The target is a Gordonia nucleotidyl transferase of the AbiEii/AbiGii toxin family. Its site is formed mainly by helices and loops, with hydrophobic side chains among polar and charged ones.

Target sequence: MAYASEEAFRAGLKARLSAEARTSRFSRDELAQTVTLQLFLARLFRSPDADQWILTGGTALQFRAPTQARPTADADLATRLDAEHMQHSLRQAAHPGPGDFGEFDITITATRSPGLFAGRIRYNIAGQRFSDATLDLATHREMLLPPNQCELH

Starting minibinder, 67 residues: ERSLLEILARILFGPEAADKAFAFLAGGDSDDPSSRAFPFRTEAEARRILGPELAERAIRLFREALR

The predicted pose of the binder on its target:
């Protein structure tokens, strides 16, 4: 279509979401969150840093045991990147590439556990929020040197 | 009853393309011979839309079915 635009993509995505939710055992919000997560993960795993990332936990189970899977609003990701490069990698994946519609707004917050971070991704299509999802992020080496602690006897 | 992955694929690609992809992955026959074609134009499109693990499975099975 000459106007296969962000608005057309959003309208189509929302229409299919609503149609599937009417006959699904899962809520519209659950499906929207899971779609958001899938779209972000697809960008991450085709990015230049894809080989630095591993999908773990319950989200990985969705692909190995699809009949048992349920909607999720979070993904467990592990990376060989340190905290600074991890954040750069995620923010680069948040921007649309060729053939992508919409963009992600990402917030990354350190947890009390060294090397573990919480991410929140917010998906916007044509200036409107579609849905959100969260990331549980494990980095390399940050687990050995917390900001205020690295003392041995 | 449809699995979560079938539902997600139907939302992302539309019901026709998703149903063809899942029939192909399950190794099931289609009544329409033309529906045996891979529903995506490229492997990059499949990865972009399905995500990494489902796309890899779909691509592998499609390539083997075409031998």
């Amino acid at each position: 279509m000459a106007y296969a635009s962000e608005e057309a993509f959003r309208a189509g995505l929302k229409a299919r979401l609503s149609a599937e939710a009417r006959t699904s055992r899962f809520s519209r919000d659950e499906l929207a969150q899971t779609v958001t997560l899938q779209l972000f993960l697809a960008r991450l795993f085709r990015s230049p840093d894809a080989d630095q990332w591993i999908l773990t936990g319950g989200t990985a189970l969705q692909f190995r045991a699809p009949t048992q899977a349920r909607p999720t609003a979070d993904a467990d990701l592990a990376t060989r990147l340190d905290a600074e490069h991890m954040q750069h990698s995620l923010r680069q994946a948040a921007h649309p590439g060729p053939g992508d519609f919409g963009e992600f707004d990402i917030t990354i917050t350190a947890t009390r556990s060294p090397g573990l971070f919480a991410g929140r991704i917010r998906y916007n299509i044509a200036g409107q929020r579609f849905s959100d999802a969260t990331l549980d992020l494990a980095t390399h080496r940050e687990m050995l040197l917390p900001p205020n602690q690295c003392e041995l006897h | 009853e449809r699995s979560l992955l079938e539902i997600l694929a139907r939302i992302l690609f539309g019901p026709e393309a998703a149903d063809k992809a899942f029939a192909f992955l399950a190794g099931g026959d289609s009544d329409d011979p033309s529906s045996r074609a891979f529903p995506f134009r490229t492997e990059a499109e499949a990865r972009r839309i399905l995500g990494p693990e489902l796309a890899e499975r779909a691509i592998r099975l499609f390539r083997e079915a075409l031998r």

Nothing here is measured; every structure and outcome is a prediction.

Initially, the binder's first helix lays Leu4, Leu5, Ile7, Leu8, Ile11 and Leu12 against the target. Each step mutates the running best and is compared with it.

## Step 1: Leu4 and Arg57

Leucine 4 to aspartate with arginine 57 to methionine is flagged as probably looser than the starting design. No reliable pose emerges. Leu4 lay among target Phe26, Gln62, Ala69, Arg70 and Pro71, where burying a charge is likely costly. Arg57, in helix 4, only grazed the target, but its share is unknown.

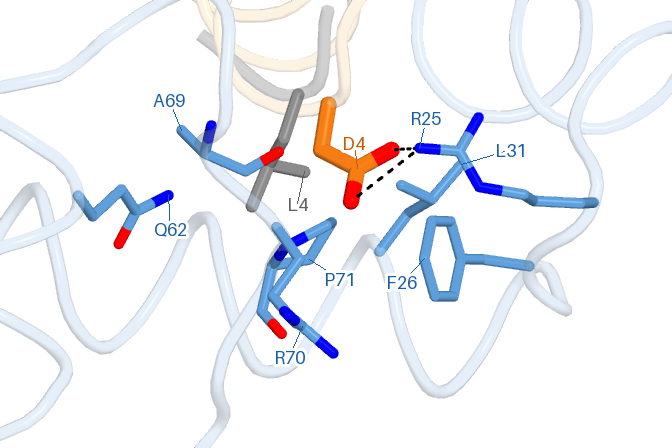
Leucine 4 (gray) to aspartate (orange), with target residues in blue, including Phe26, Ala69 and Pro71. Only one of the repeated predictions is pictured each time, with dashes for its possible hydrogen bonds; the text counts only contacts that most of the models share.

## Step 2: Glu1 and Arg10

The variant with glutamate 1 to glycine and arginine 10 to asparagine shows poorer predicted binding. It cannot be placed with confidence. Terminal Glu1 paired with target Arg25, and Arg10 in helix 1 with target Glu20; neutral replacements can make neither salt bridge.

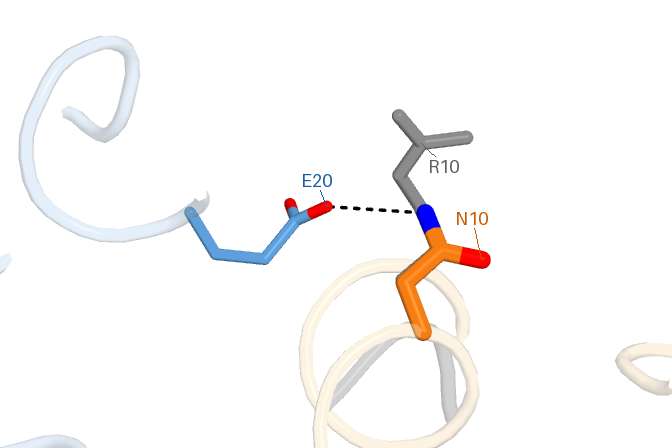
Arginine 10 to asparagine, beside target Glu20.

## Step 3: Glu64

If glutamate 64 to phenylalanine is introduced, binding is expected to improve. The glutamate, in helix 4, had no lasting contact. The pose shifts, and the ring settles among target Gln38, Leu41, Ala42, Phe45, Leu55 and Phe63, a largely hydrophobic patch that should suit it better than a charge. The mutation is kept.

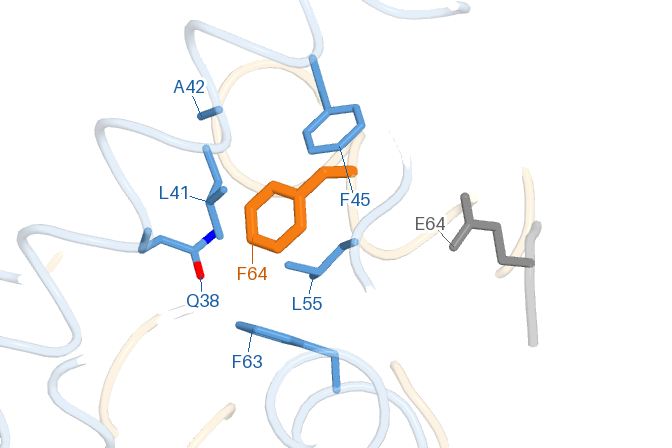
Glutamate 64 to phenylalanine near target Leu41, Phe45 and Phe63, with the old binder overlaid on the new pose.

## Step 4: Leu61 and Phe62

Against the target, the form with leucine 61 to histidine and phenylalanine 62 to tyrosine is predicted to perform far better than the running best. In helix 4, Leu61 offered a backbone hydrogen bond to target Gln38; histidine hydrogen-bonds to Gln38 and also rests against it, Leu39 and Ala42. Binder residue 62 exchanges target Gln38 for Phe63. Either mutation could supply the gain, and both carry forward.

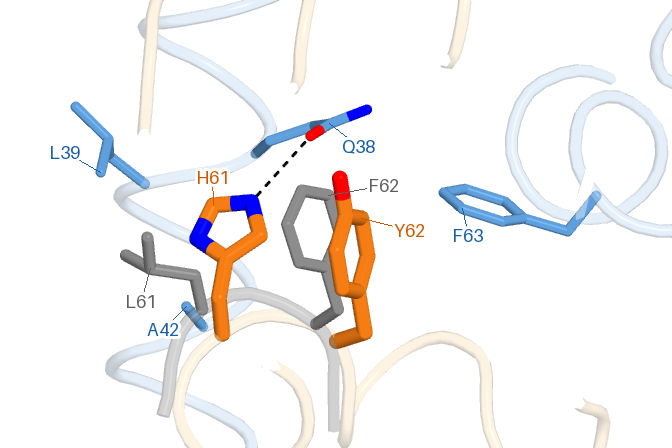
Leucine 61 to histidine and phenylalanine 62 to tyrosine, with target Gln38, Leu39, Ala42 and Phe63.

## Step 5: Ser34 and Arg41

As long as serine 34 to phenylalanine and arginine 41 to valine are included, the binder is expected to fall far behind the running best. Ser34 brushed target Pro66 and Thr67; Arg41 and both new loop residues lack steady contacts. Binder Arg60 loses target Arg46, suggesting an indirect effect.

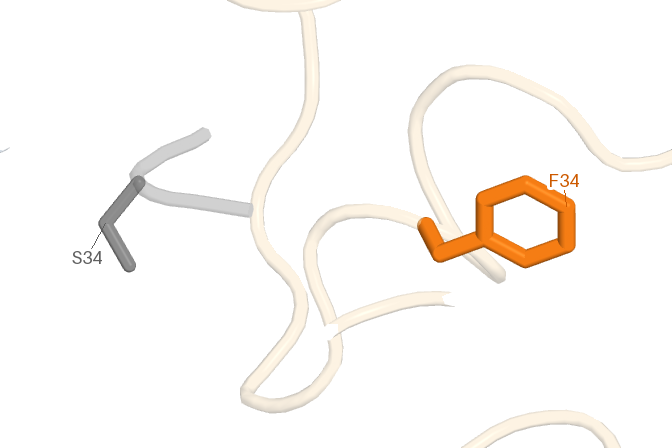
Serine 34 to phenylalanine, with the old binder overlaid on the new pose and no target residue near enough to draw.

## Step 6: Leu12 and His61

Leucine 12 to isoleucine with histidine 61 to leucine is predicted to bind much more loosely. Residue 12 adds target Val35 and Gln38 to its Leu39 contact, but residue 61 loses its hydrogen bond and touches only target Gln38. Removing histidine may be the cause, though it is not isolated.

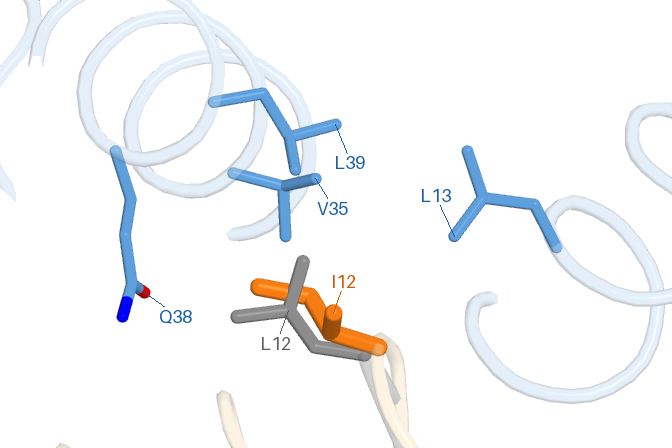
Leucine 12 to isoleucine, with target Leu13, Val35, Gln38 and Leu39.

## Step 7: His61

The histidine 61 to glutamate variant shows much poorer computed binding. Glutamate gains a salt bridge to target Arg46, but approaches the target's negative Asp100 and gives up Gln38, Leu39 and Ala42. The charge pair apparently cannot repay the lost fit and added repulsion.

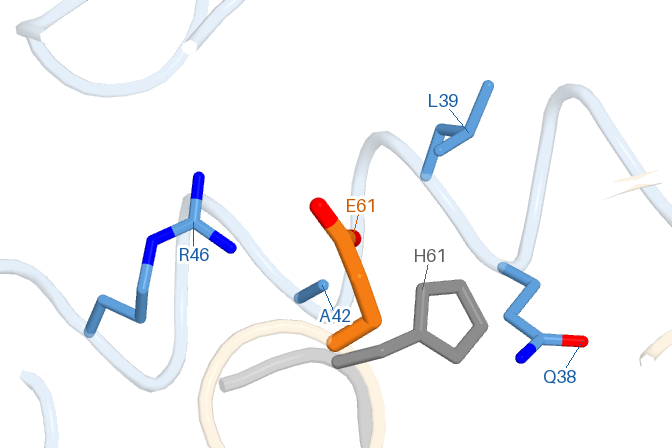
Histidine 61 to glutamate, with target Gln38, Leu39, Ala42 and Arg46.

## Step 8: Leu5 and Arg67

If leucine 5 to valine and arginine 67 to tryptophan are introduced, the prediction is severe impairment. Leu5 by now leans on target Phe63, whereas the shorter valine only skims Pro66. Terminal Arg67 grazed target Arg64, and tryptophan finds no steady partner. Lost reach at position 5 may contribute.

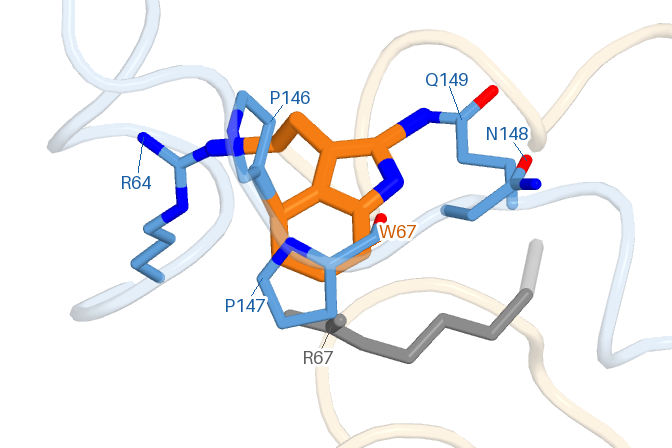
Arginine 67 to tryptophan near target Arg64 and Pro146 to Gln149, with the old binder overlaid on the new pose.

## Step 9: Leu5 and Ala21

The form with leucine 5 to phenylalanine and alanine 21 to isoleucine is modelled to perform better than the running best. Phe5 keeps target Phe63 and adds Gln62 and Ala69, while position 21, in helix 2, has no steady target contact before or after. The broader ring is a plausible but unproven cause. Both mutations are kept.

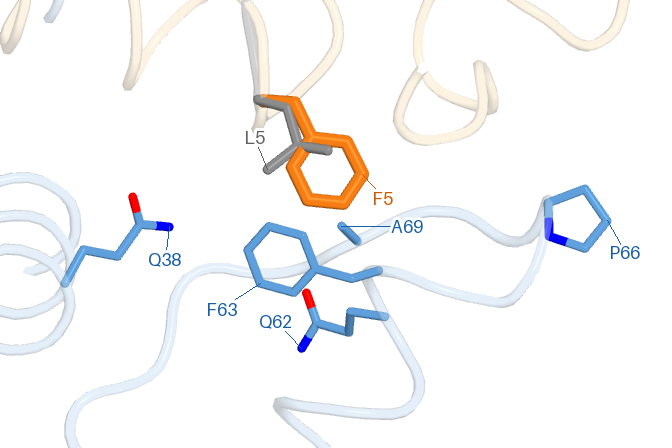
Leucine 5 to phenylalanine, with target Gln62, Phe63 and Ala69.

## Step 10: Arg10

With arginine 10 to lysine included, the binder is expected to underperform the running best. Lysine still touches target Glu20, but the salt bridge passes to binder Arg2. Charge alone seems insufficient here; arginine's reach and forked tip may matter.

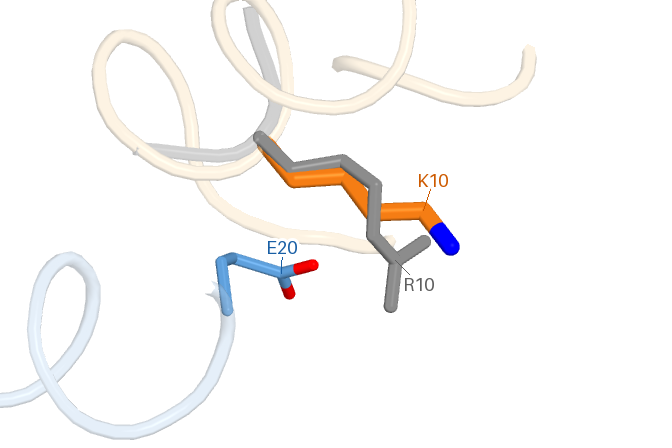
Arginine 10 to lysine, beside target Glu20.

## Step 11: Ile11

Isoleucine 11 to arginine is flagged in prediction as far looser than the running best. Ile11 nestled among target Leu17, Glu20, Leu31 and Val35, with a backbone hydrogen bond to Arg16. The variant has no dependable pose, probably because this mostly nonpolar pocket rejects a long, charged side chain.

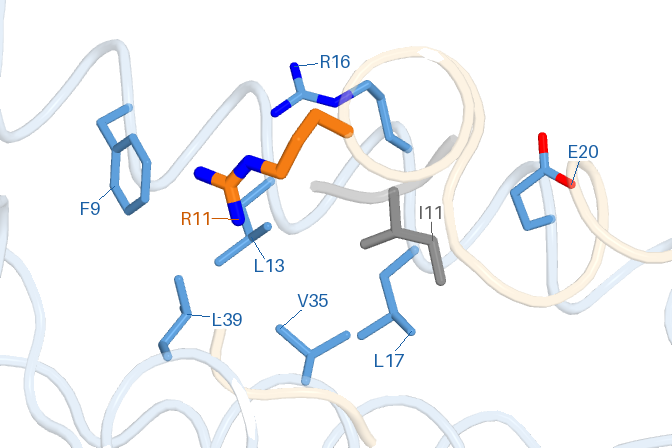
Isoleucine 11 to arginine, overlaid on the earlier pose, with target Leu13, Leu17 and Val35.

## Step 12: Arg2 and Arg63

The variant with arginine 2 to lysine and arginine 63 to glutamine shows much poorer predicted binding. Lys2 preserves the backbone hydrogen bond to target Arg25. In helix 4, residue 63 trades packing against target Phe45 for a hydrogen bond to its backbone, and binder Phe5 loses target Gln62 and Ala69. Reduced packing may be responsible.

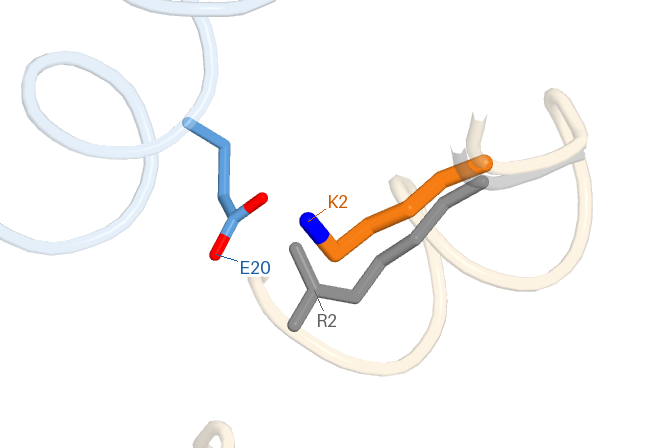
Arginine 2 to lysine, with target Glu20.

## Step 13: Arg63 and Phe64

If arginine 63 to lysine and phenylalanine 64 to tryptophan are introduced, binding is expected to suffer greatly. Residue 63 moves from target Phe45 to Arg46, another positive side chain. Trp64 occupies the same hydrophobic patch, exchanging target Gln38 for Ala42. These modest changes do not clearly explain so large a loss.

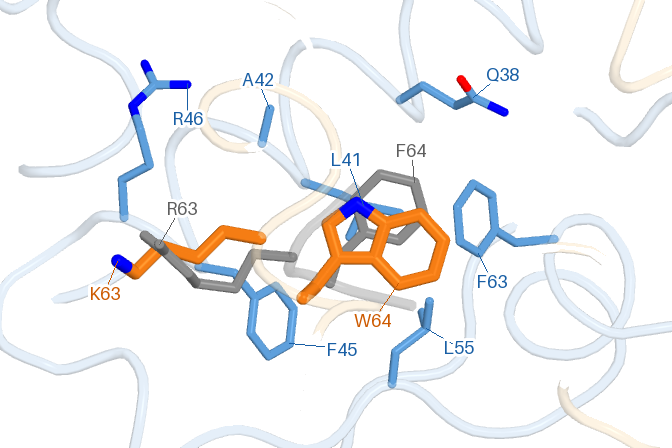
Phenylalanine 64 to tryptophan and arginine 63 to lysine, with target Phe45, Arg46 and Phe63.

## Step 14: Ser35

Against the target, the serine 35 to histidine form is predicted to perform worse than the running best. This loop serine lightly touched target Pro66, Thr67 and Gln68; histidine brushes only Pro66. Such faint contacts leave the result unexplained.

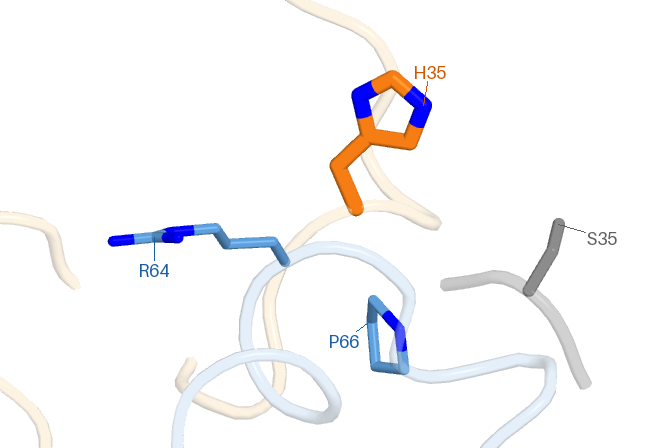
Serine 35 to histidine near target Arg64 and Pro66, with the old binder overlaid on the new pose.

## Step 15: Phe5 and Phe38

As long as phenylalanine 5 to tyrosine and phenylalanine 38 to leucine are included, the binder is expected to track the running best closely. Tyr5 retains the ring's contacts, adding target Pro66 and a hydrogen bond to the Gln62 backbone. Loop residue 38 still meets target Phe63. The pair seems tolerated, but is not kept.

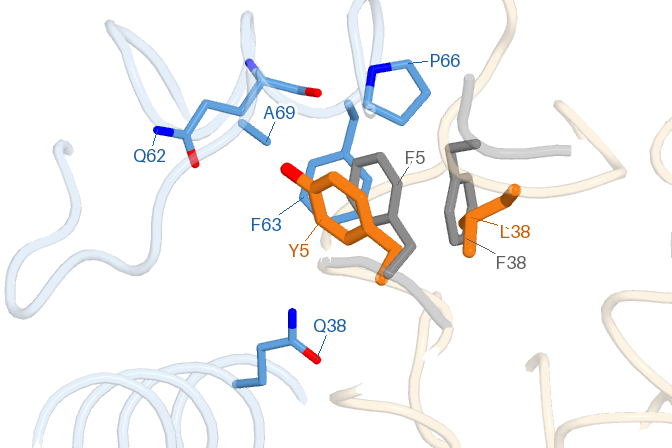
Phenylalanine 5 to tyrosine and phenylalanine 38 to leucine, with target Gln62, Phe63 and Pro66.

## Step 16: Leu4 and Arg67

Leucine 4 to methionine with arginine 67 to leucine is computed to be far looser. Methionine keeps the same partners. Arg67, however, now lies against target Phe45 and Asp51 and hydrogen-bonds to the Trp53 backbone, while leucine merely grazes Phe45. Binder His61 also loses target Gln38. The missing polar contacts may explain the drop.

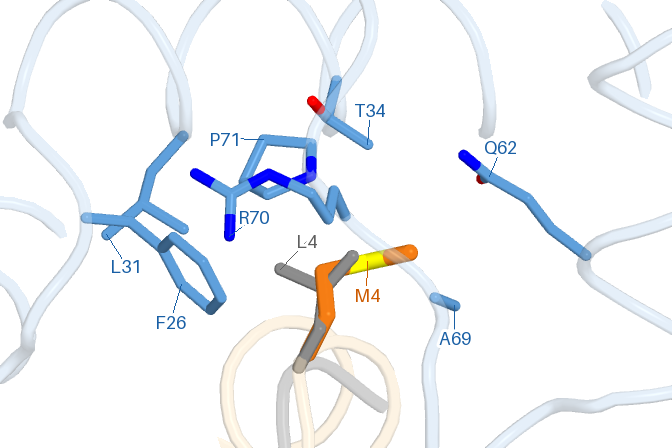
Leucine 4 to methionine, with target Phe26, Ala69, Arg70 and Pro71.

## Step 17: Ser35 and Ala37

The variant with serine 35 to tyrosine and alanine 37 to tryptophan shows poorer modelled binding. Residue 35 shifts its faint contact to target Arg64. Ala37 sat against target Pro66, whereas tryptophan only skims Phe63. Large rings seem to find little purchase at these loop positions.

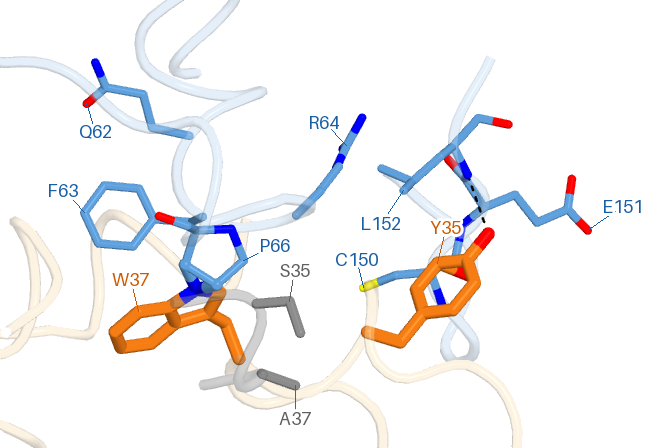
Serine 35 to tyrosine and alanine 37 to tryptophan near target Phe63, Arg64 and Pro66, with the old binder overlaid on the new pose.

## Step 18: Ile11 and Phe64

If isoleucine 11 to proline and phenylalanine 64 to alanine are introduced, the predicted verdict is heavy impairment. No trustworthy pose remains. Proline probably disturbs helix 1, and alanine is likely too small to cover target Leu41, Phe45 and Leu55. Either could suffice.

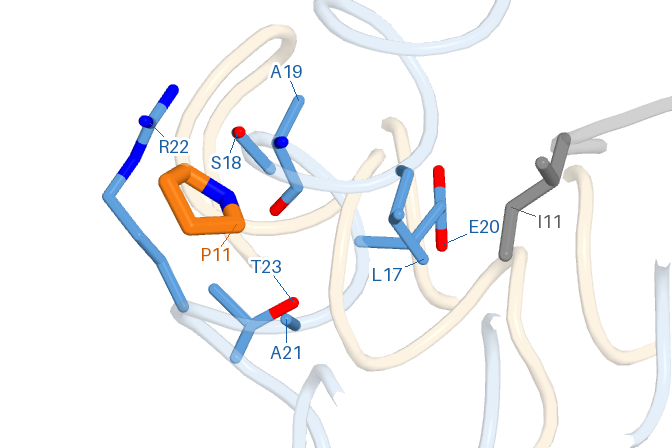
Isoleucine 11 to proline, overlaid on the earlier pose, with target Leu17 to Thr23.

## Step 19: His61 and Phe64

The form with histidine 61 to phenylalanine and phenylalanine 64 to isoleucine is predicted to perform far worse than the running best. Phe61 keeps target Leu39 and Ala42 but holds Gln38 only through a backbone hydrogen bond. Ile64 retains just target Phe45 and Phe63. Both lost polarity and thinner packing may contribute.

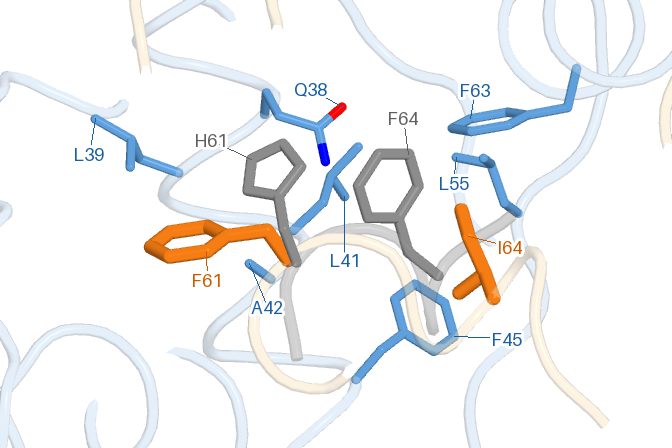
Phenylalanine 64 to isoleucine and histidine 61 to phenylalanine, with target Gln38, Leu41, Phe45 and Phe63.

## What the predictions favor

The overall best is the design from step 9, predicted to bind far better than the start. It carries Phe5, Ile21, His61, Tyr62 and Phe64.

Final sequence: ERSLFEILARILFGPEAADKIFAFLAGGDSDDPSSRAFPFRTEAEARRILGPELAERAIRHYRFALR

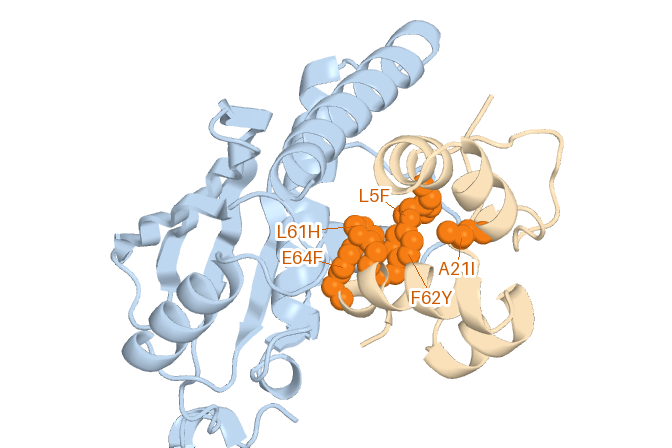
The final complex, with the target pale blue, the binder pale orange and side chains that differ from the start as orange spheres.

The predictions favor an interface carried by two binder helices. Helix 1 wants aliphatic side chains at 4, 7, 8, 11 and 12, facing target residues such as Leu17, Phe26 and Leu31. It also favors arginine at 10 for target Glu20, and probably an aromatic ring at 5 for target Phe63.

Helix 4 does best with phenylalanine at 64 in the hydrophobic patch, histidine at 61 bonding to target Gln38, and tyrosine at 62, although the tyrosine's own contribution is untested. Arginines at binder positions 63 and 67, both against target Phe45, appear worth keeping.

The predictions discourage charges at binder positions 4 and 11, glutamate at 61 or 64, and bulky rings at loop positions 34, 35 and 37. Much of this evidence comes from paired mutations, so it is firmer for the combinations than for each residue alone.